# Substitutions in a nanobody against UPF0147 protein LS215_1454

The target is UPF0147 protein LS215_1454 from *Saccharolobus islandicus*.

Target sequence: MSMPYDNEAKIKQAVILLQKIVNDTSVPRNIRRAATDAIRNLQDLGLSPAVRAANAIGILEDISQDPNMPTHARISIWNVVSILETVKD

Starting nanobody (VHH), numbered sequentially and not by an antibody scheme: EVQLVESGGGVVQPGGSLRLSCAASGFTFSNSIMSWVRQAPGKGPEWVSSIFLSGFPTMYADSVKGRFTISRDNSKNTLYLQMNSLRPEDTALYYCAKDLGPDDDFDRSSQGTLVTVSS

The two are predicted to dock like this:
């Protein structure tokens, strides 16, 4: 029987969503780099799932202050943060 | 020290296939984004493909999508590039790069492996 929560499934979903930002050339380069860095943090298996999620959220919330962020990228990042906020140890 | 050693290059006819390998040492391979880069004679470096820590996501230059497949084996510290349906314009020196993606500048720090596609 699996646990009621599946932290790694949530993290994988977040990575899939972030990949779309990384591959979207209409998104400014600095925002794509932040998405890349968030994925790297989510995959750092030396850290617990909640710590990985918290680190990625920090990166994404910081870049969300950029006034040049396109609306569609902002919405995607909000969806990612929403998923990651449910990752608990 | 970081070392990257490429192999698997050679001469093939158009439409042929090659599989490149990149043996890595001197760093924690499983914590690095890895990329393939190529440099045709007289041209600057061109990003080809990247792969994230766990083997996904993967990313490809438009010129190679559908023909090339990047993969990694973290237990062997080895990066791979499967190249199918090769074309003369794929002729280049291929090398791997640590922690660099499509938006970065590339400085070759290894010898690379030469791929020649000729009719």
């Amino acid at each position: 029987m699996s646990m009621p929560y599946d932290n790694e499934a949530k993290i994988k979903q977040a990575v899939i969503l972030l990949q779309k930002i990384v591959n979207d050339t209409s998104v400014p380069r600095n925002i794509r780099r932040a998405a890349t860095d968030a994925i790297r943090n989510l995959q750092d298996l030396g850290l617990s799932p909640a710590v990985r999620a918290a680190n990625a959220i920090g990166i994404l919330e910081d870049i969300s202050q950029d006034p040049n962020m396109p609306t569609h990228a902002r919405i995607s990042i909000w969806n990612v943060v929403s998923i990651l906020e449910t990752v608990k140890d | 020290e970081v070392q990257l050693v490429e192999s698997g290059g050679g001469v093939v006819q158009p439409g042929g296939s090659l599989r490149l390998s990149c043996a890595a040492s001197g760093f924690t391979f499983s914590n690095s984004i890895m990329s393939w880069v190529r440099q045709a004679p007289g041209k600057g470096p061109e990003w080809v493909s990247s792969i994230f820590l766990s083997g996904f996501p993967t990313m490809y230059a438009d010129s190679v999508k559908g023909r090339f497949t990047i993969s990694r084996d973290n237990s062997k510290n080895t990066l791979y590039l499967q190249m199918n349906s090769l074309r003369p314009e794929d002729t280049a020196l291929y090398y791997c790069a640590k922690d660099l993606g499509p938006d970065d500048d590339f400085d070759r720090s290894s010898q690379g492996t030469l791929v020649t596609v000729s009719s």

All structures and binding changes described here are computational predictions, not experimental observations.

## N31K/G101L

The first variant changes two binder loops. N31, in CDR1, only grazes target D44, and G101, in CDR3, has no lasting contact with the target. The variant is predicted to outperform the starting design and becomes the running best.

K31 forms a salt bridge with D44, which lies in a target loop, and L101 rests against T36 on a target helix. Binder D99 gains a salt bridge to target R40, while binder P57 leaves target I39 and binder D103 loses its backbone hydrogen bond to target R33. Charge pairing and added nonpolar contact could each help, but this variant cannot separate them.

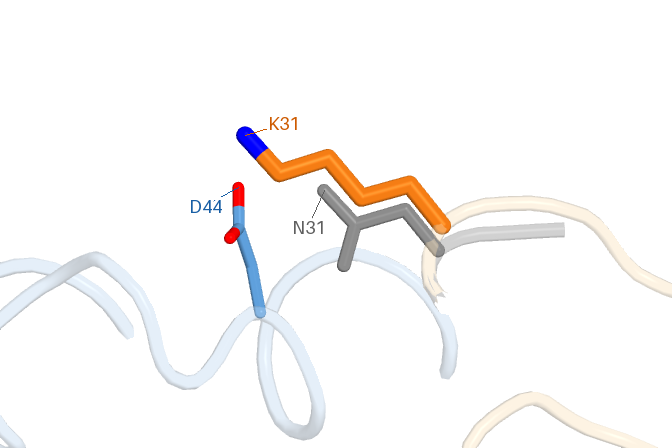
N31K is shown beside target D44, with the old side chain in gray, the new one in orange and the target residue in blue. These views use one predicted model apiece and draw its polar contacts as dashes; the discussion ignores those that don't recur across predictions.

## D104R

Binder D104, in CDR3, forms a salt bridge with target R33, and arginine reverses its charge. Predicted affinity following D104R decreases sharply relative to the running best, and the substitution is dropped.

The binder no longer has a reliable placement on the target, so no new contacts can be assigned. A long cationic side chain is plausibly a poor fit near target R29, R32 and R33.

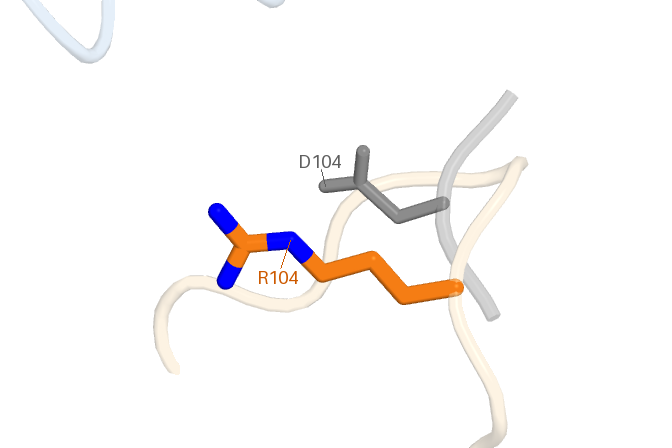
D104R is shown with the old binder laid onto the new pose, where no target residue is near enough to draw.

## L53A

Binder L53, in CDR2, lies against target R40 and Q43 and makes a backbone hydrogen bond to Q43. With alanine here, modelled binding drops, so leucine stays.

A53 hardly reaches Q43. The salt bridges from binder K31 and D99 disappear, as does the contact of binder M59 with target N23. New contacts elsewhere, including a salt bridge from binder D104 to target R29, do not compensate. Leucine probably covers the aliphatic parts of R40 and Q43 and steadies the neighboring charge pairs.

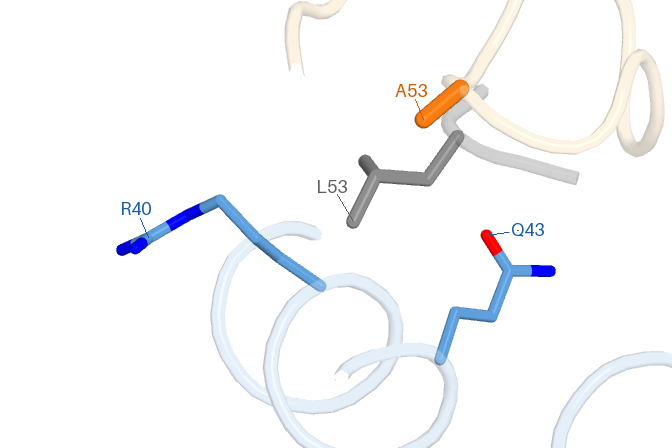
L53A is shown with target R40 and Q43.

## D104Y

This substitution replaces the binder aspartate that pairs with target R33 by a large, neutral aromatic residue. The variant is predicted to underperform the running best by a wide margin, and D104 is retained.

As with arginine, no dependable pose emerges. Tyrosine carries no positive charge, so repulsion alone cannot explain both results. Excess bulk at this position may be the common cause.

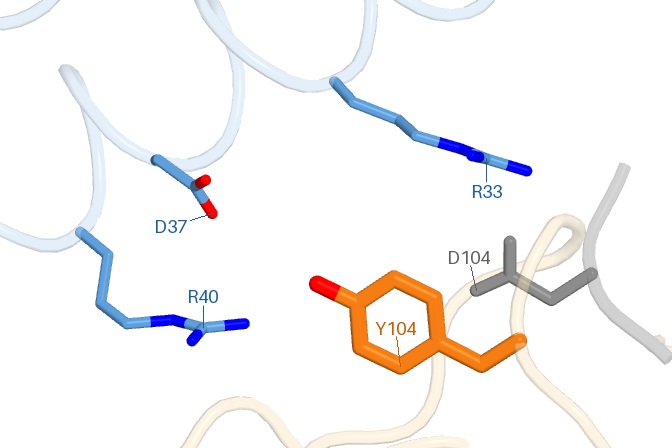
D104Y is shown with target R33, D37 and R40.

## S54H

Binder S54, in CDR2, makes a hydrogen bond to Q43 at the end of a target helix. Following S54H, computed affinity decreases, and the running best is unchanged.

H54 hydrogen-bonds to the backbone of Q43 and lies against both Q43 and target L45, while binder I33 gains contact with target T36. These added contacts do not explain the loss. One possibility is that partly burying the polar ring costs more than it returns.

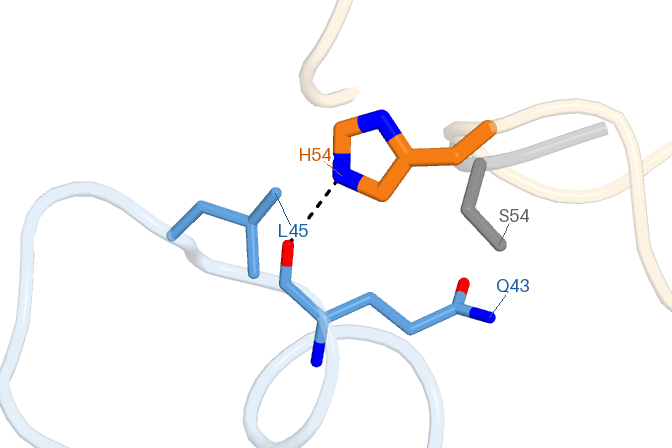
S54H is shown with target Q43 and L45.

## S54N

Here an amide replaces the binder serine hydroxyl, at the position that hydrogen-bonds to target Q43. Predicted binding probably drops, and the substitution is not kept.

N54 only brushes target Q43 and L45, and the hydrogen bond is gone. Binder K31 also loses its salt bridge to target D44, although binder D103 gains packing against target T25 and R32. Asparagine seems to give up serine's polar contact without supplying useful packing in its place.

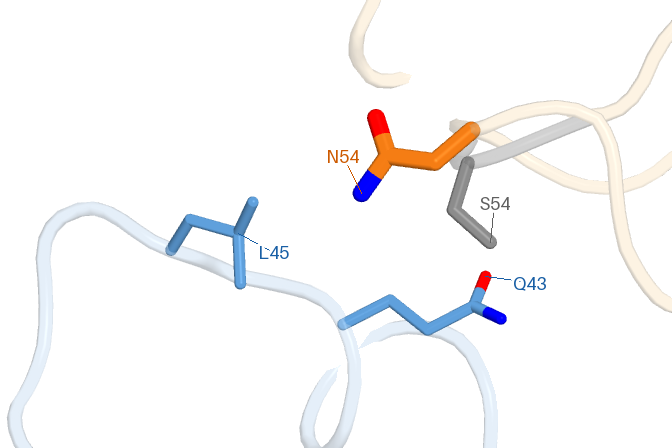
S54N is shown with target Q43 and L45.

## S54L

Leucine puts a purely hydrocarbon side chain where binder S54 hydrogen-bonds to target Q43. This variant is predicted to outperform the running best, and S54L is carried forward.

L54 settles against target Q43 and L45, while binder F56 loses contact with target I16. The likely gain is hydrophobic contact with L45. Histidine reaches the same residues without benefit, which suggests that the site rewards an aliphatic side chain more than size or hydrogen bonding.

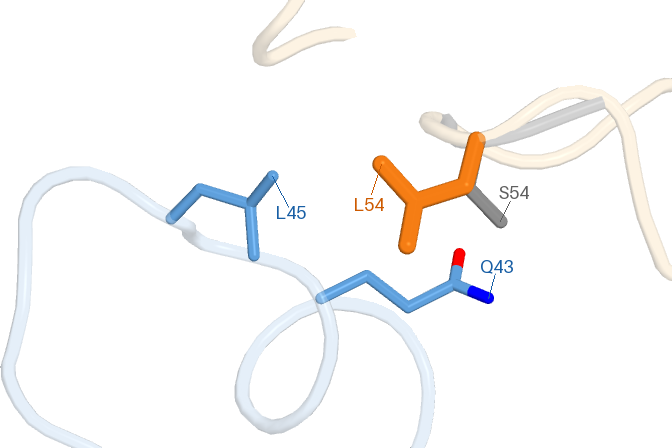
S54L is shown with target Q43 and L45.

## F56D

Binder F56, in CDR2, rests on the helical target residues K12 and V15 and makes a backbone hydrogen bond to target Q43. With aspartate in its place, modelled affinity decreases relative to the running best, so F56 stays.

D56 keeps the backbone bond but loses the packing, and it forms no salt bridge with K12. This patch appears to prefer a nonpolar surface over V15 and the lysine's methylene groups to an opposite charge.

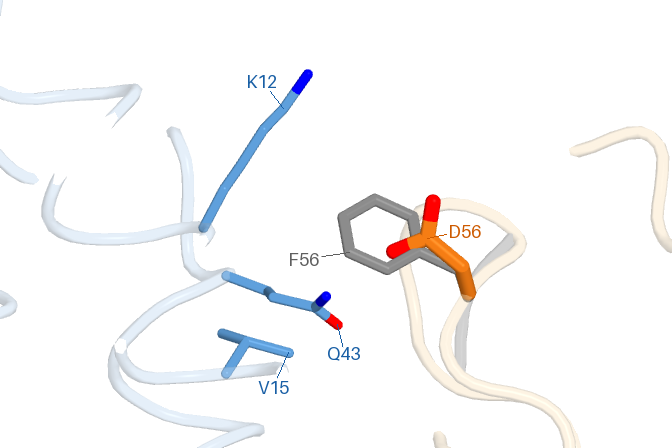
F56D is shown with target K12, V15 and Q43.

## K31N

This variant returns binder K31, the salt-bridge partner of target D44, to the original asparagine while keeping L101. Computed binding drops, and lysine is retained.

N31 barely reaches D44. Binder L53 also loses contact with target R40, and binder M59 with target V22. The reversion isolates a contribution from K31, probably through its charge pair, but leaves the separate value of G101L unknown.

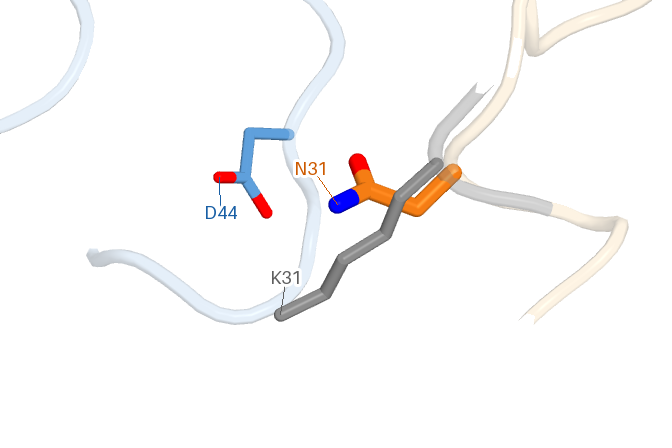
K31N is shown with target D44.

## D103Q

Binder D103, in CDR3, forms salt bridges with target R29 and R32, and also meets R29 through packing and a backbone hydrogen bond. The glutamine variant is predicted to roughly match the running best and is not adopted.

Q103 keeps the backbone bond, lies against R29 and R32, and hydrogen-bonds to R32. Binder I33 and L101 gain contacts with target T36 and V22 respectively, while binder D104 loses its salt bridge. The new packing and hydrogen bonding may offset the missing charge.

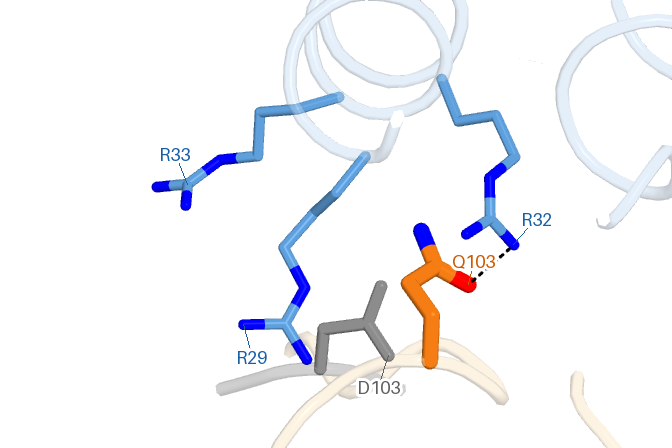
D103Q is shown with target R29, R32 and R33.

## D103E

Glutamate keeps the charge with which binder D103 engages target R29 and R32, and adds a methylene group. Predicted affinity increases, and this variant becomes the running best.

E103 makes the same kinds of contact with the same arginines, so the contacts alone do not account for the gain. Its longer reach may allow better salt-bridge geometry. Since the similarly sized glutamine only breaks even, length and negative charge seem to help in combination.

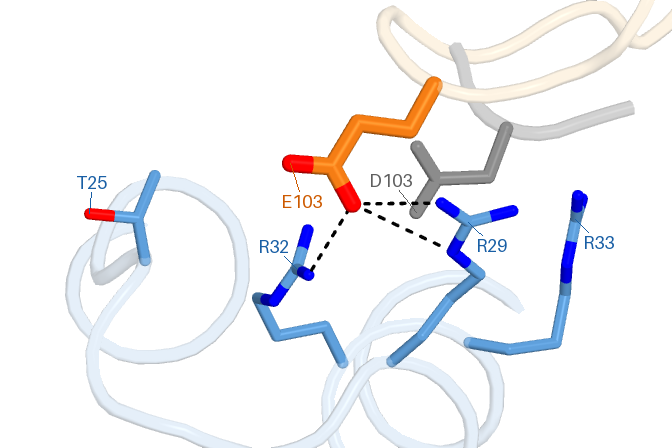
D103E is shown with target T25, R29, R32 and R33.

## L53A with L54 and E103 present

Alanine again replaces binder L53, which still lies against target R40 and Q43 but now has a leucine neighbor. Modelled binding drops, and L53 is kept.

This time A53 preserves the backbone hydrogen bond to Q43, but the packing is lost. Among other changes, the salt bridge from binder K31 to target D44 breaks again. A loss in both backgrounds points to the leucine side chain itself, for which L54 apparently cannot stand in.

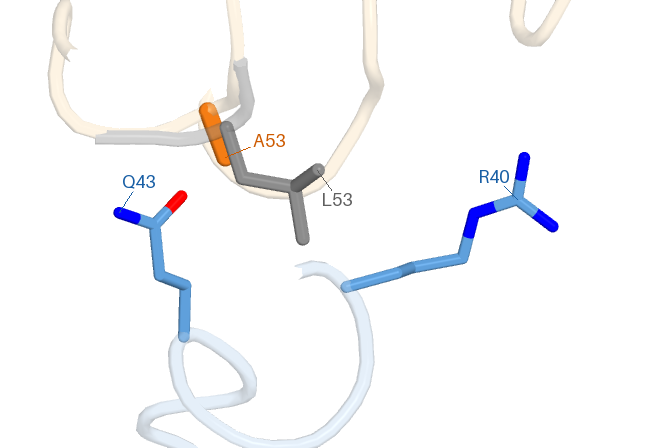
L53A is shown with target R40 and Q43.

## D104Q

Glutamine offers a neutral, polar replacement for binder D104, the partner of target R33. In the prediction, this variant about matches the running best, which keeps D104.

Q104 only skims R33. Binder E103 loses its salt bridge to target R32 and its backbone bond to target R29, while binder L54 gains a backbone hydrogen bond to target Q43. The R33 salt bridge thus looks dispensable, and the large losses with arginine and tyrosine more likely reflect what those side chains introduce.

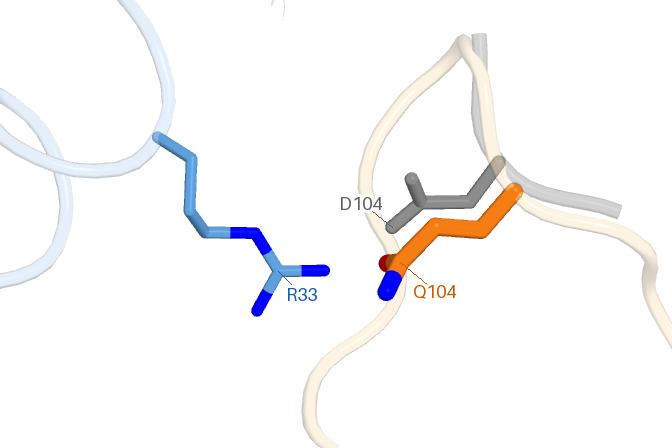
D104Q is shown with target R33.

## K31H

Histidine takes the place of binder K31, which pairs with target D44. Computed affinity decreases relative to the running best, so lysine stays.

H31 makes only glancing contact with target R40 and D44, and binder P57 loses contact with target V15. Histidine is shorter than lysine and mostly uncharged at neutral pH. Like asparagine, it probably lacks the reach and charge to engage D44.

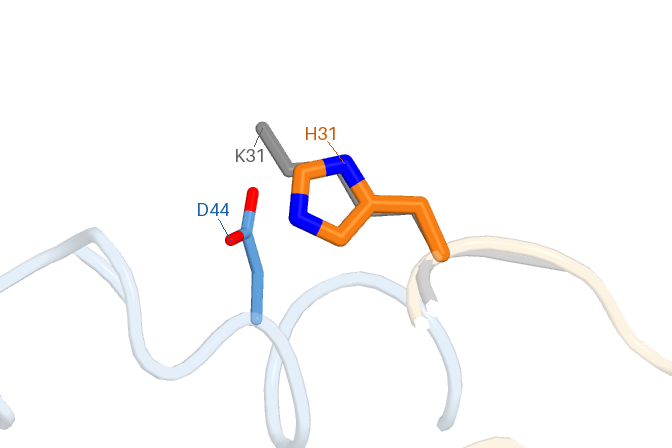
K31H is shown with target D44.

## I33Y

Binder I33, in CDR1, sits at the edge of contact with target T36 and R40. Given tyrosine here, predicted binding stays about level, and the substitution is not carried forward.

Y33 does lie against T36 and R40, yet the closer contact brings no clear benefit. The cost of accommodating the ring or desolvating its surroundings may cancel the gain.

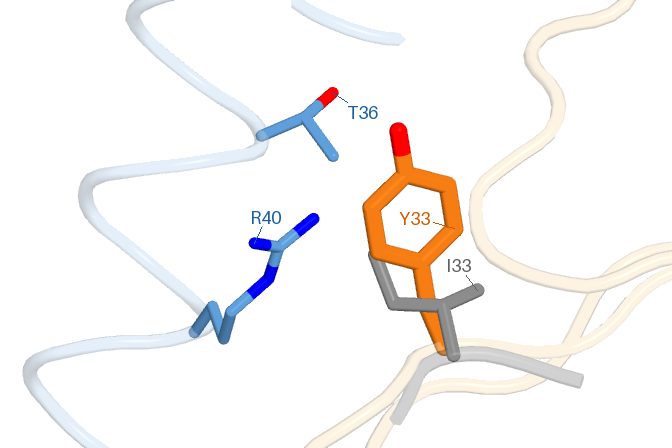
I33Y is shown with target T36 and R40.

## L54S

This variant restores the starting serine in place of binder L54, which rests on target Q43 and L45. It is predicted to underperform the running best by a large margin, and L54 is retained.

S54 recovers its hydrogen bond to Q43 but gives up the packing. Binder F56 trades target K12 for I16, and binder E103 loses its backbone bond to target R29. The result supports the inference that aliphatic contact near L45 is worth more than the serine hydrogen bond.

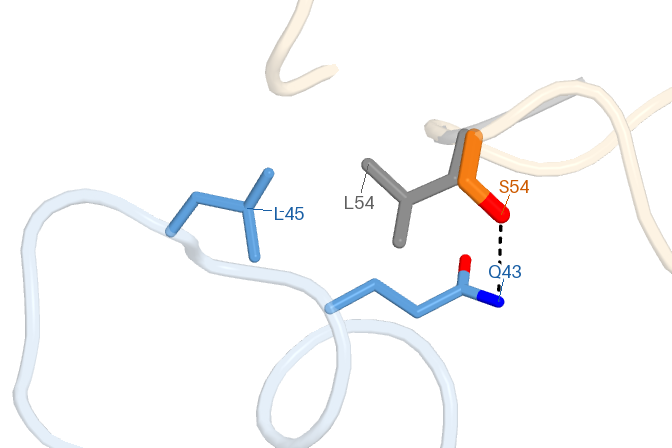
L54S is shown with target Q43 and L45.

## P57L

Binder P57, in CDR2, sits against V15 and Q19 on a target helix. Following P57L, modelled affinity decreases steeply, so proline stays.

The complex has no trustworthy pose from which to read contacts. Leucine is also nonpolar, so hydrophobicity alone seems insufficient. Proline's compact shape or its restraint on the backbone may be what lets the loop fit.

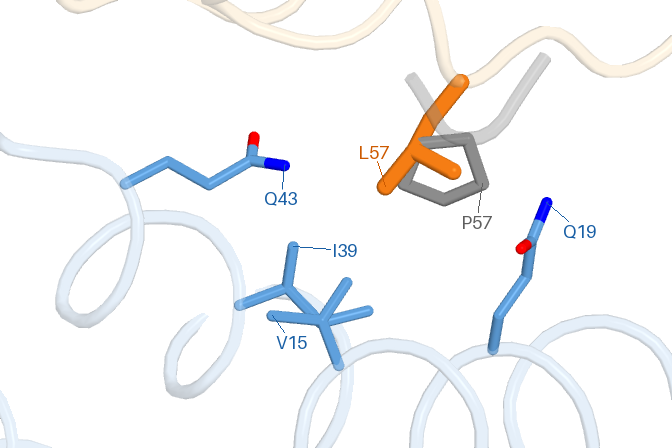
P57L is shown with target V15, Q19, I39 and Q43.

## L53A/P57A

Alanines replace both binder L53, which contacts target R40 and Q43, and binder P57, which contacts target V15 and Q19. Predicted binding drops greatly, and neither substitution is kept.

Again the binder cannot be placed with confidence. L53A alone gives a smaller loss and retains a pose, which suggests that removing proline adds to the damage. P57A is not tested alone, so its individual effect remains uncertain.

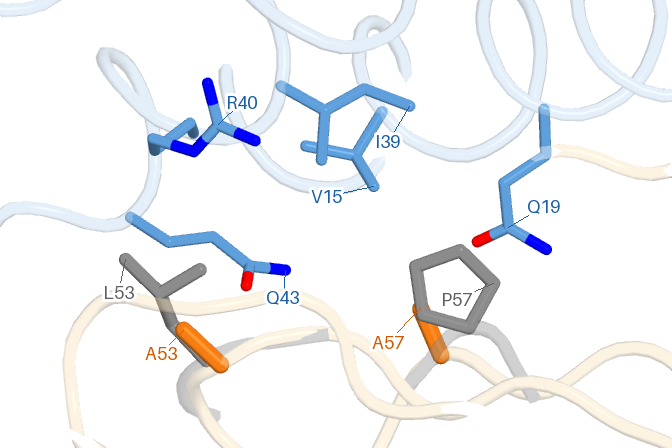
L53A/P57A is shown with target V15, Q19, I39, R40 and Q43.

## The final design: N31K/S54L/G101L/D103E

The best design overall carries N31K/S54L/G101L/D103E. It is predicted to bind far better than the starting nanobody, and its interface is modelled with confidence.

Final sequence: EVQLVESGGGVVQPGGSLRLSCAASGFTFSKSIMSWVRQAPGKGPEWVSSIFLLGFPTMYADSVKGRFTISRDNSKNTLYLQMNSLRPEDTALYYCAKDLLPEDDFDRSSQGTLVTVSS

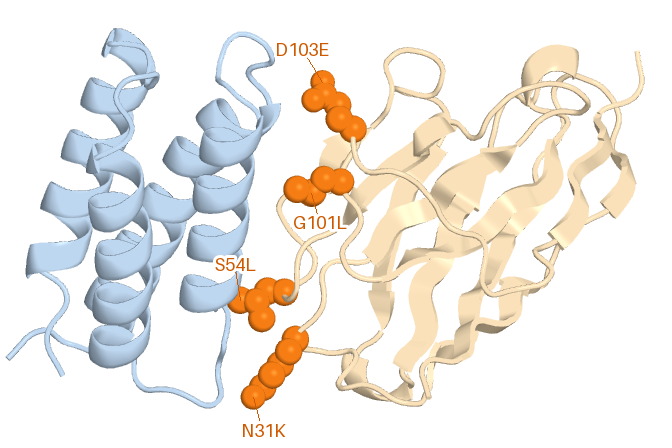
The whole final complex is shown with the target in pale blue, the binder in pale orange and the side chains that differ from the start as orange spheres.

The predictions favor a nonpolar CDR2 that spans the target's helices. Binder L53 covers target R40 and Q43, binder L54 reaches target L45, and binder F56 and P57 cover target K12, V15 and Q19. Backbone hydrogen bonds from L53 and F56 to Q43 accompany this packing. Binder F52 lies against target T36 and I39, although no variant tests its contribution.

Around this patch, the predictions favor long side chains of complementary charge: lysine at binder position 31 for target D44, and glutamate at 103 for target R29 and R32. Binder D99 pairs with target R40 and binder L101 rests on target R33 and T36, but neither is tested alone. Binder position 33 accepts isoleucine or tyrosine, and 104 accepts aspartate or glutamine.

On the same predicted evidence, a binder should avoid alanine at 53, polar residues at 54, aspartate at 56, replacement of the proline at 57, shorter neutral residues at 31, and bulky residues such as arginine or tyrosine at 104.